User: How does this nanobody sit on its target, 2-amino-4-hydroxy-6-hydroxymethyldihydropteridine pyrophosphokinase from an unclassified Porphyromonas?

Target: MTLRANGIHWMVLTIGSNTDAPRHVAYVERALGEHFSVCKATQPVQTAPIDFPYASADFTNIVLVAKTTLSQNEVYTILKQLETDCGRTPQSRQIHPELVPMDLDLIVWDGEVCKPRDLTRPYVQSGLAALGVEITDEH

Starting nanobody: DVQLQASGGGSVQAGGSLRLSCVASQNLSSFLAVGWYRQVPGSQRERVALISFFGIIYAGSVEGRFTISRDNAKNSIYLQMNNLKPEDSAVYYCRALKGTYYWGQGTQVTVSS

Backbone model:
């Protein structure tokens, strides 16, 4: 399949949660499917906190690939709103920095890296491999 | 440690053609994306053509004139540049994405009117 530049964008997203993760992940997965065309997603995996300065529970992580006709800024706005829906606000980050009910990140947008540190994380690399995200002979 | 070696640049008159090559030190299927970027002095590098898991993307200014292709057996990526224009003059770089960006050395393309 040849990707067309006109209005269709591909992206790699990650989901992370260390607080009431089954409920928050279920909510976000449904919402992402309503906002975007989710093409592939990993099963949830548990990881120890990475670069996280607080004692906390393990994170539940998902790597997913989606496409959208929205702009990159519109995607960021949606991701921020979904984090807020799960209770992650500037106030909650000040009061309970160890609790991450939802962390949604845009990692790659149309082949360009948005979050270079995140892309190198083992669970992200393992997730992309499990999804078969690599150059193919398709088209 | 990904190493990329780009070659094939040169000087041509407008309307001419050139073919750039880039040899990778690893199997091309190990990359999330590979492609060609170009830079005019004083400007940022811009994407020219990209192969990734979701297909091929071209810059609008080169679509229909440039073709990116690959040869997996030679770990090589090519950029066929036809109907070259003076505004295509730049240093061309190949880039691979695997956890982070890896850049080849540039190869100069000069198109005279």
């Amino acid at each position: 399949m040849t990707l067309r530049a006109n209005g269709i964008h591909w992206m790699v997203l990650t989901i992370g949660s260390n607080t009431d993760a089954p409920r928050h992940v279920a909510y976000v997965e449904r919402a992402l499917g309503e906002h975007f065309s989710v093409c592939k997603a990993t099963q949830p995996v548990q990881t120890a906190p990475i670069d996280f300065p607080y004692a906390s529970a393990d994170f539940t992580n998902i790597v997913l690939v989606a496409k959208t006709t929205l702009s990159q800024n519109e995607v960021y706005t949606i991701l921020k709103q979904l984090e807020t829906d799960c209770g992650r606000t500037p106030q909650s980050r000040q009061i309970h920095p160890e609790l991450v009910p939802m962390d949604l990140d845009l990692i790659v947008w149309d082949g360009e890296v948005c979050k270079p540190r995140d892309l190198t994380r083992p669970y992200v690399q393992s997730g992309l491999a499990a999804l078969g995200v690599e150059i193919t002979d398709e088209h | 440690d990904v190493q990329l070696q780009a070659s094939g640049g040169g000087s041509v008159q407008a309307g001419g053609s050139l073919r750039l090559s880039c040899v990778a030190s690893q199997n091309l299927s190990s990359f999330l994306a590979v492609g060609w970027y170009r830079q005019v002095p004083g400007s940022q590098r811009e994407r020219v053509a990209l192969i990734s898991f979701f297909g091929i993307i071209y810059a609008g200014s080169v679509e229909g004139r440039f073709t990116i292709s690959r040869d997996n057996a030679k770990n090589s990526i090519y950029l066929q540049m036809n109907n070259l224009k003076p505004e295509d003059s730049a240093v061309y770089y190949c880039r691979a994405l695997k956890g982070t960006y890896y850049w080849g050395q540039g190869t100069q393309v000069t198109v005279s009117s």

Expert: Every structure and binding effect here is a prediction, plausible but unmeasured. With both chains numbered sequentially, CDR1 lies along target Val133 and Ile135, while CDR2's Phe53 and Phe54 cover target Trp10. Framework Tyr37 and Arg47 join CDR3's Arg95 and Tyr101 around target Glu112, and framework Arg70 and Asn72 engage target Asp137.

User: What does F53W do in the first trial?

Expert: It gives a far better predicted binder and is kept. Like phenylalanine, Trp53 rests against target Trp10, Val65, Val133 and Glu134, but its larger ring probably fills this mostly hydrophobic patch more fully. The pose shifts, trading CDR2 contacts with target His139 and Leu3 for others with Met1 and Arg4.

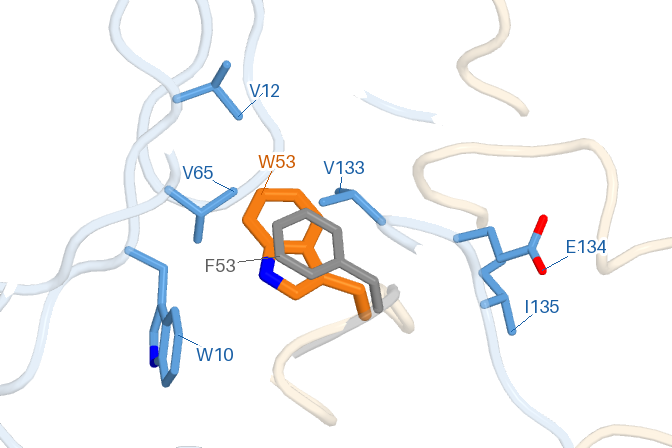
F53W near target Trp10, Val65 and Val133, with the old side chain gray, the new orange and target residues blue. Each close-up shows one of several predicted models, with close polar atoms joined by dashes; the discussion ignores those that don't recur across predictions.

User: And S30K, in CDR1?

Expert: It ranks lower than the best design so far. Neither serine nor lysine holds a steady target contact, so any effect seems indirect: binder Phe54 loses target Arg4 and Gly111.

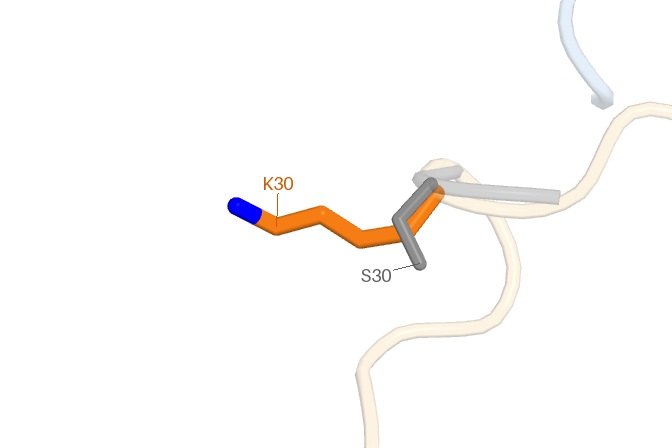
S30K, with no target residue close enough to draw.

User: What about L32I?

Expert: The modelled interface deteriorates. Leu32 nestles against target Val108 and Val133, whereas isoleucine, branching nearer the backbone, only grazes that area. Binder Trp53 gains target Val108 but loses Trp10 and Val65.

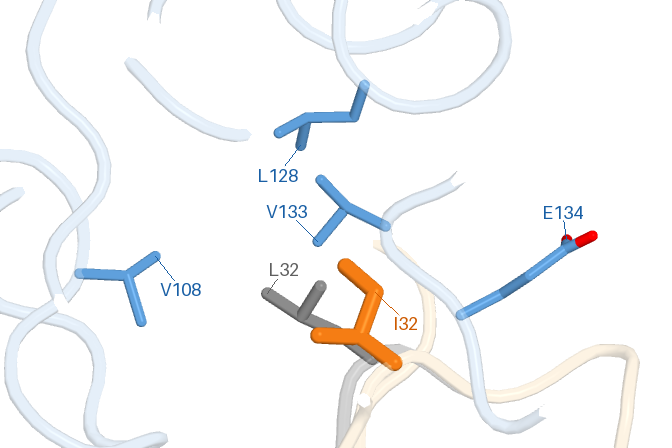
L32I near target Val108, Leu128 and Val133.

User: How does K98G fare in CDR3?

Expert: Predicted affinity is much lower, and the variant cannot be reliably placed. Lys98 has no lasting target contact, so contacts don't explain this; glycine may make the loop too flexible.

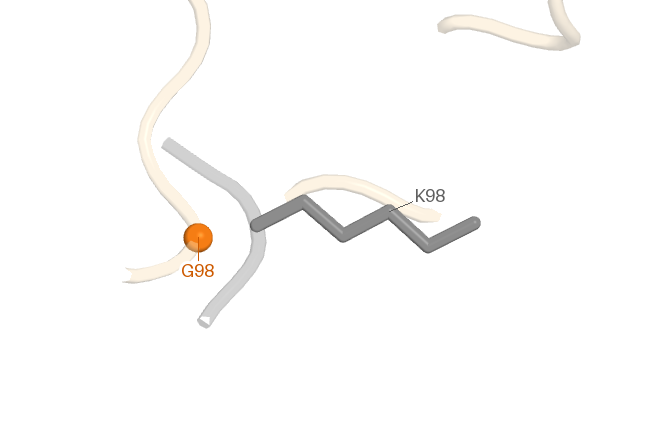
K98G overlaid on the earlier pose, with no target residue close enough to draw.

User: Suppose W53F/I57T are made together?

Expert: The pair is computed to be unfavorable. Phe53 retains tryptophan's partners, but Thr57 merely brushes target Ala5, where isoleucine lay against Arg4 and Asp110. The pose moves, breaking binder Phe31's backbone hydrogen bond to target Ile135. Either replacement could contribute.

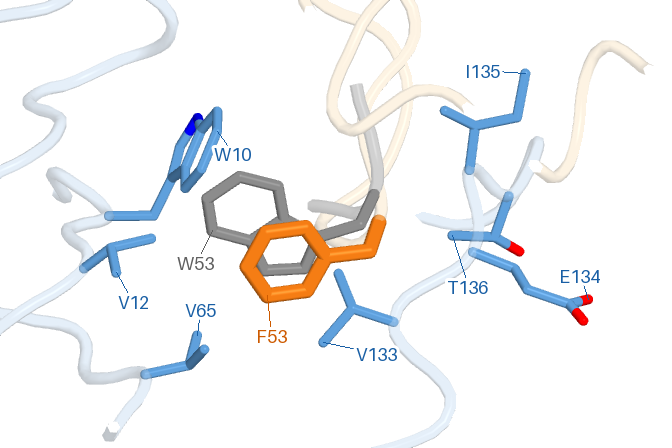
W53F near target Trp10, Val65 and Val133.

User: What happens with F54L?

Expert: It is a poorer predicted binder. Phe54 spans target Arg4, Trp10, Asp110 and Gly111; leucine keeps Trp10 but turns toward Ile8, His9 and Lys67. The binder shifts and loses its backbone bond to target Ile135, suggesting that the flat ring helps set the pose.

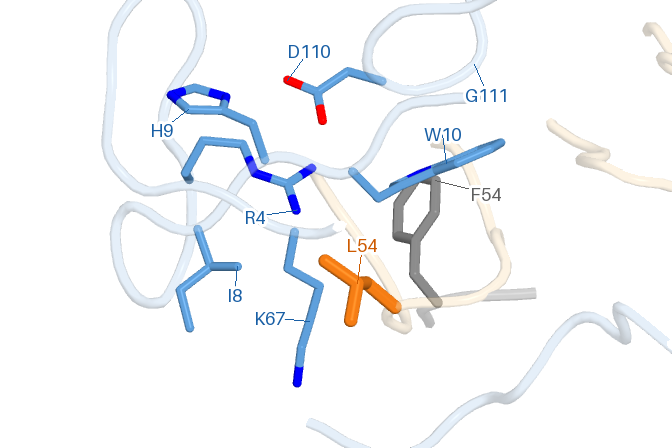
F54L near target Arg4, Trp10 and Lys67.

User: And F31Y, in CDR1?

Expert: The modelled interface improves, and Tyr31 is carried forward. Both residues make the same backbone hydrogen bond with target Ile135, and binder Asn72 regains one to target Asp137. No contact of the added hydroxyl explains the gain.

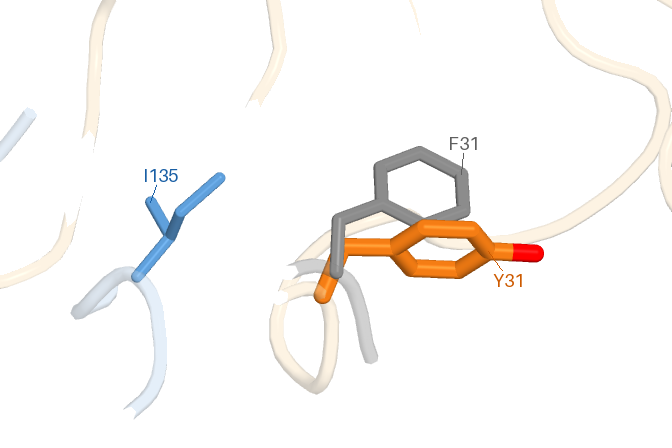
F31Y beside target Ile135.

User: What comes of S30R/L32Y?

Expert: This variant ranks far lower. Arg30, like serine, hardly reaches the target. Tyr32 keeps target Val133 but exchanges Val108 for Leu119 and Leu128, while binder Ile56 loses its backbone bond to target Thr2. The ring may be too bulky, though neither replacement is isolated.

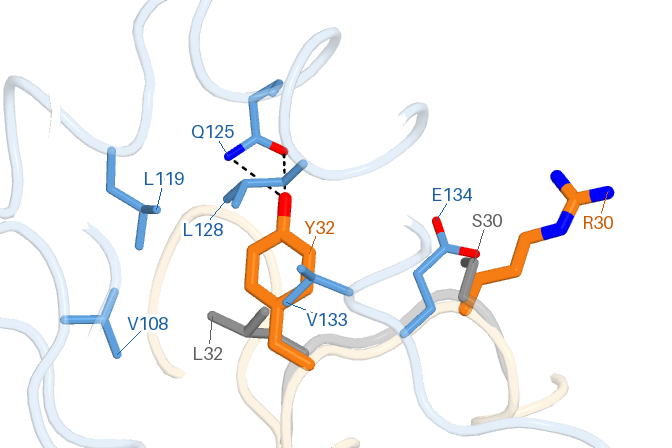
S30R/L32Y near target Val108, Leu119, Leu128 and Val133.

User: How about I57N?

Expert: Predicted affinity is lower. Asparagine leaves target Arg4 and Asp110 for Ala5, and the pose shifts. Together with the threonine variant, this suggests that a nonpolar side chain sits better here, perhaps against arginine's aliphatic stem.

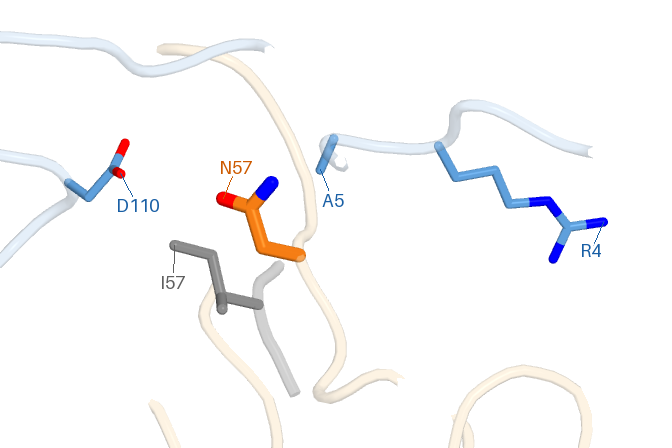
I57N near target Arg4, Ala5 and Asp110.

User: Where does S29K/G55H land?

Expert: Far lower in the ranking. Position 29 stays peripheral, but His55 presses against target Ile8, His9 and Trp10, where glycine only skimmed Thr2. The binder moves and Tyr31 loses its bond to target Ile135. Histidine's bulk may displace CDR2, but lysine could also matter.

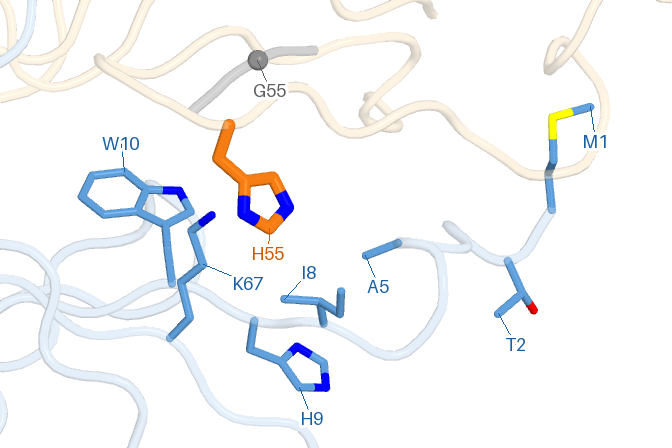
G55H near target Ile8, His9 and Trp10.

User: And S29M/L32F?

Expert: They are computed to be strongly unfavorable, and no dependable arrangement emerges. Ser29 had only glancing contacts, while Leu32 fitted against target Val108 and Val133. Crowding by another aromatic ring is plausible, but methionine's share is unknown.

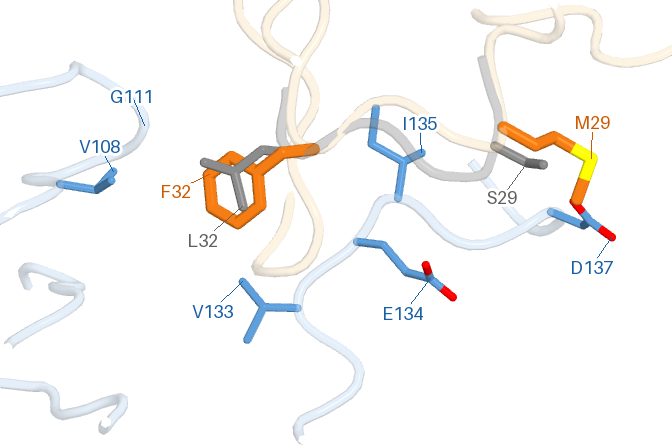
S29M/L32F overlaid on the earlier pose, near target Val108, Val133 and Asp137.

User: What does S30K do with Tyr31 present?

Expert: Again it makes a poorer predicted binder. Lysine, like serine, only brushes target Glu134 and forms no salt bridge. Meanwhile, binder Leu32 loses target Val108, and Ile56 its bond to target Thr2.

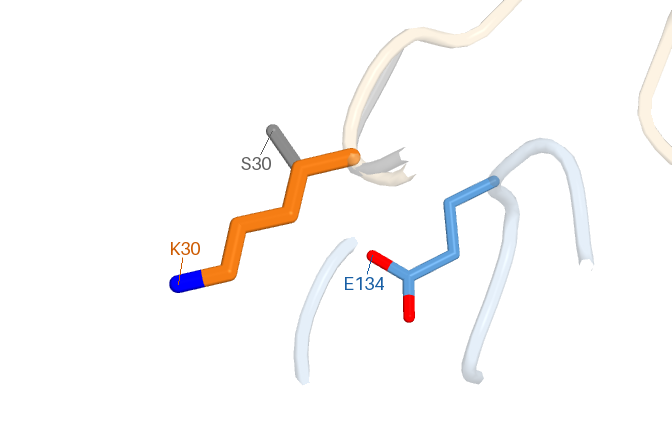
S30K beside target Glu134.

User: And L32I on this background?

Expert: The modelled interface deteriorates sharply. Leucine's close fit with target Val108 and Val133 again gives way to faint contacts, and binder Phe54 and Ile56 lose target Gly111 and Leu3, respectively.

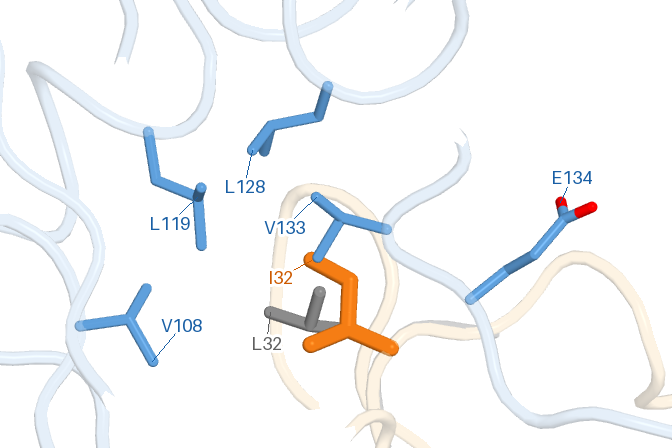
L32I near target Val108, Leu119, Leu128 and Val133.

User: What if the trial is L32I/S52A?

Expert: Predicted affinity is higher, and both replacements are kept. Ile32 still touches the target lightly, and CDR2's Ala52 grazes target Ile135, as serine did, while leaving Gly111. Since L32I alone ranks far lower, S52A makes the difference in this pairing, though it is never tried alone. Removing a hydroxyl beside a hydrophobic residue may help; the contacts offer little explanation.

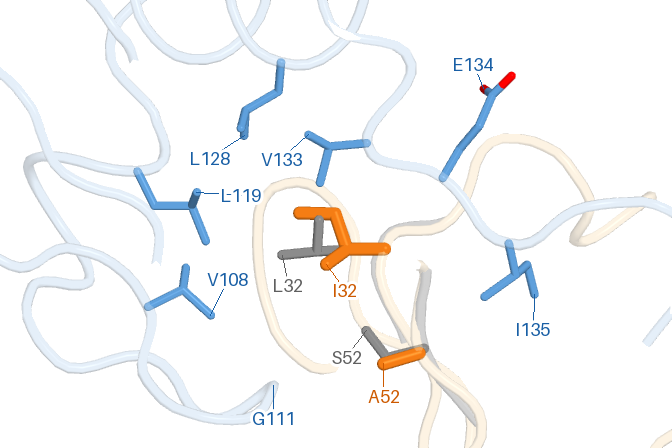
L32I/S52A near target Val108, Gly111, Val133 and Ile135.

User: What does A33E do in CDR1?

Expert: It ranks far below the best design so far, with its placement uncertain. Ala33 lightly touches target Ile135. Glutamate probably brings too much bulk and negative charge near that residue and the acidic Asp110 and Glu112.

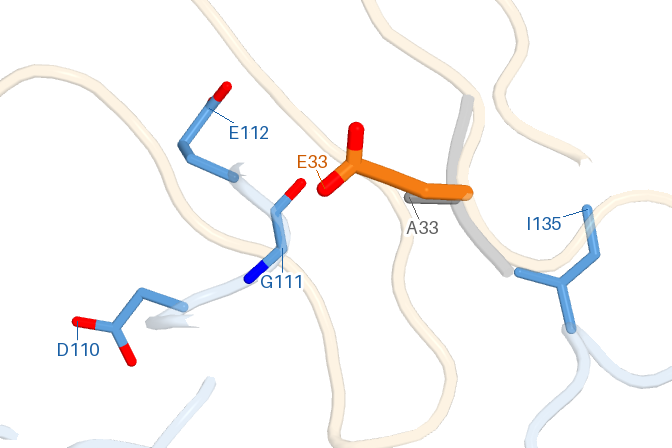
A33E overlaid on the earlier pose, near target Asp110, Glu112 and Ile135.

User: How does L50I fare in CDR2?

Expert: The replacement is computed to be unfavorable. Leu50 lies against target Gly111, which isoleucine only skims, suggesting that shape matters. Binder Trp53 also loses target Val65, and Ile56 its bond to target Thr2.

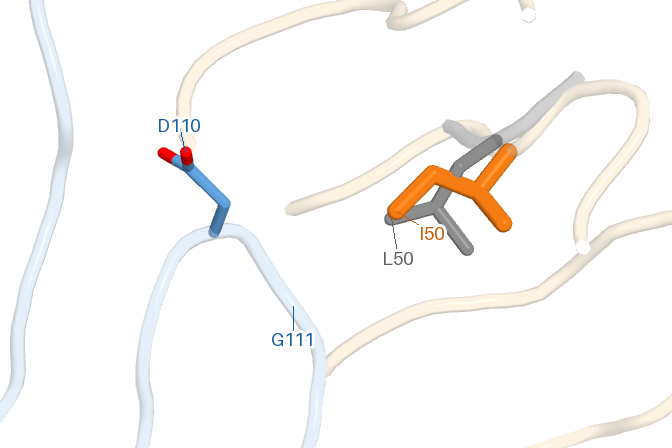
L50I near target Asp110 and Gly111.

User: And V34S/F54W?

Expert: Together they give a much poorer predicted binder, with no trustworthy binding orientation. Val34 had covered target Ile135, and Phe54 target Arg4, Trp10 and Asp110. Serine offers less hydrophobic surface and tryptophan may not fit, but their effects cannot be separated.

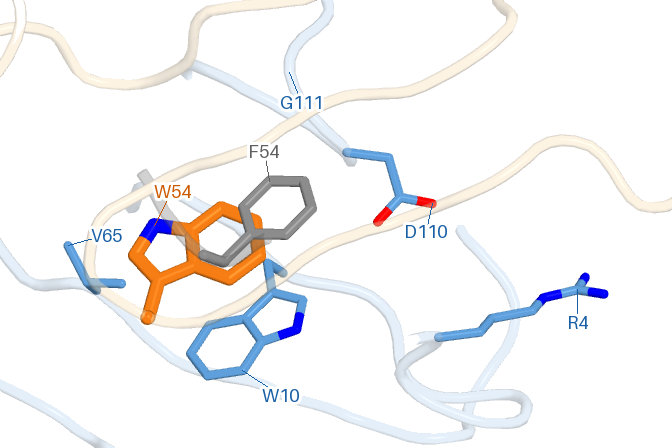
F54W overlaid on the earlier pose, near target Arg4, Trp10 and Asp110.

User: Which design is best overall?

Expert: The one carrying F31Y/L32I/S52A/F53W, which ranks far higher than the start and has a confidently modelled interface.

Final nanobody: DVQLQASGGGSVQAGGSLRLSCVASQNLSSYIAVGWYRQVPGSQRERVALIAWFGIIYAGSVEGRFTISRDNAKNSIYLQMNNLKPEDSAVYYCRALKGTYYWGQGTQVTVSS

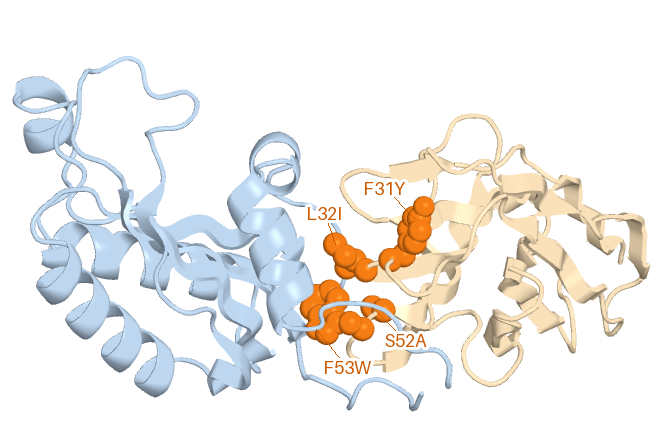
The final complex, with the target pale blue, the binder pale orange and changed side chains as orange spheres.

User: What does this target want from a binder?

Expert: The predictions favor a hydrophobic CDR2: Trp53 against target Val12, Val65, Val108 and Val133, Phe54 over target Trp10, Leu50 against target Gly111, and Ile57 beside target Arg4. Binder Ile56 adds backbone bonds to target Thr2 and Arg4. Around target Ile135, they favor Tyr31 with its backbone bond, nonpolar Val34 and Ile51, and small residues at 33 and 52.

The polar anchors persist, though no trial varies them: binder Tyr37, Arg47, Arg95 and Tyr101 around target Glu112, and Arg70 and Asn72 at target Thr136 and Asp137.

Position 32 appears to suit an aliphatic residue, with isoleucine favored only alongside Ala52. The predictions argue against lysine at 30, glutamate at 33, leucine at 54, small polar residues at 57 and glycine at 98. Aromatics at 32 and bulk at 55 also look unfavorable, though that evidence comes only from paired replacements.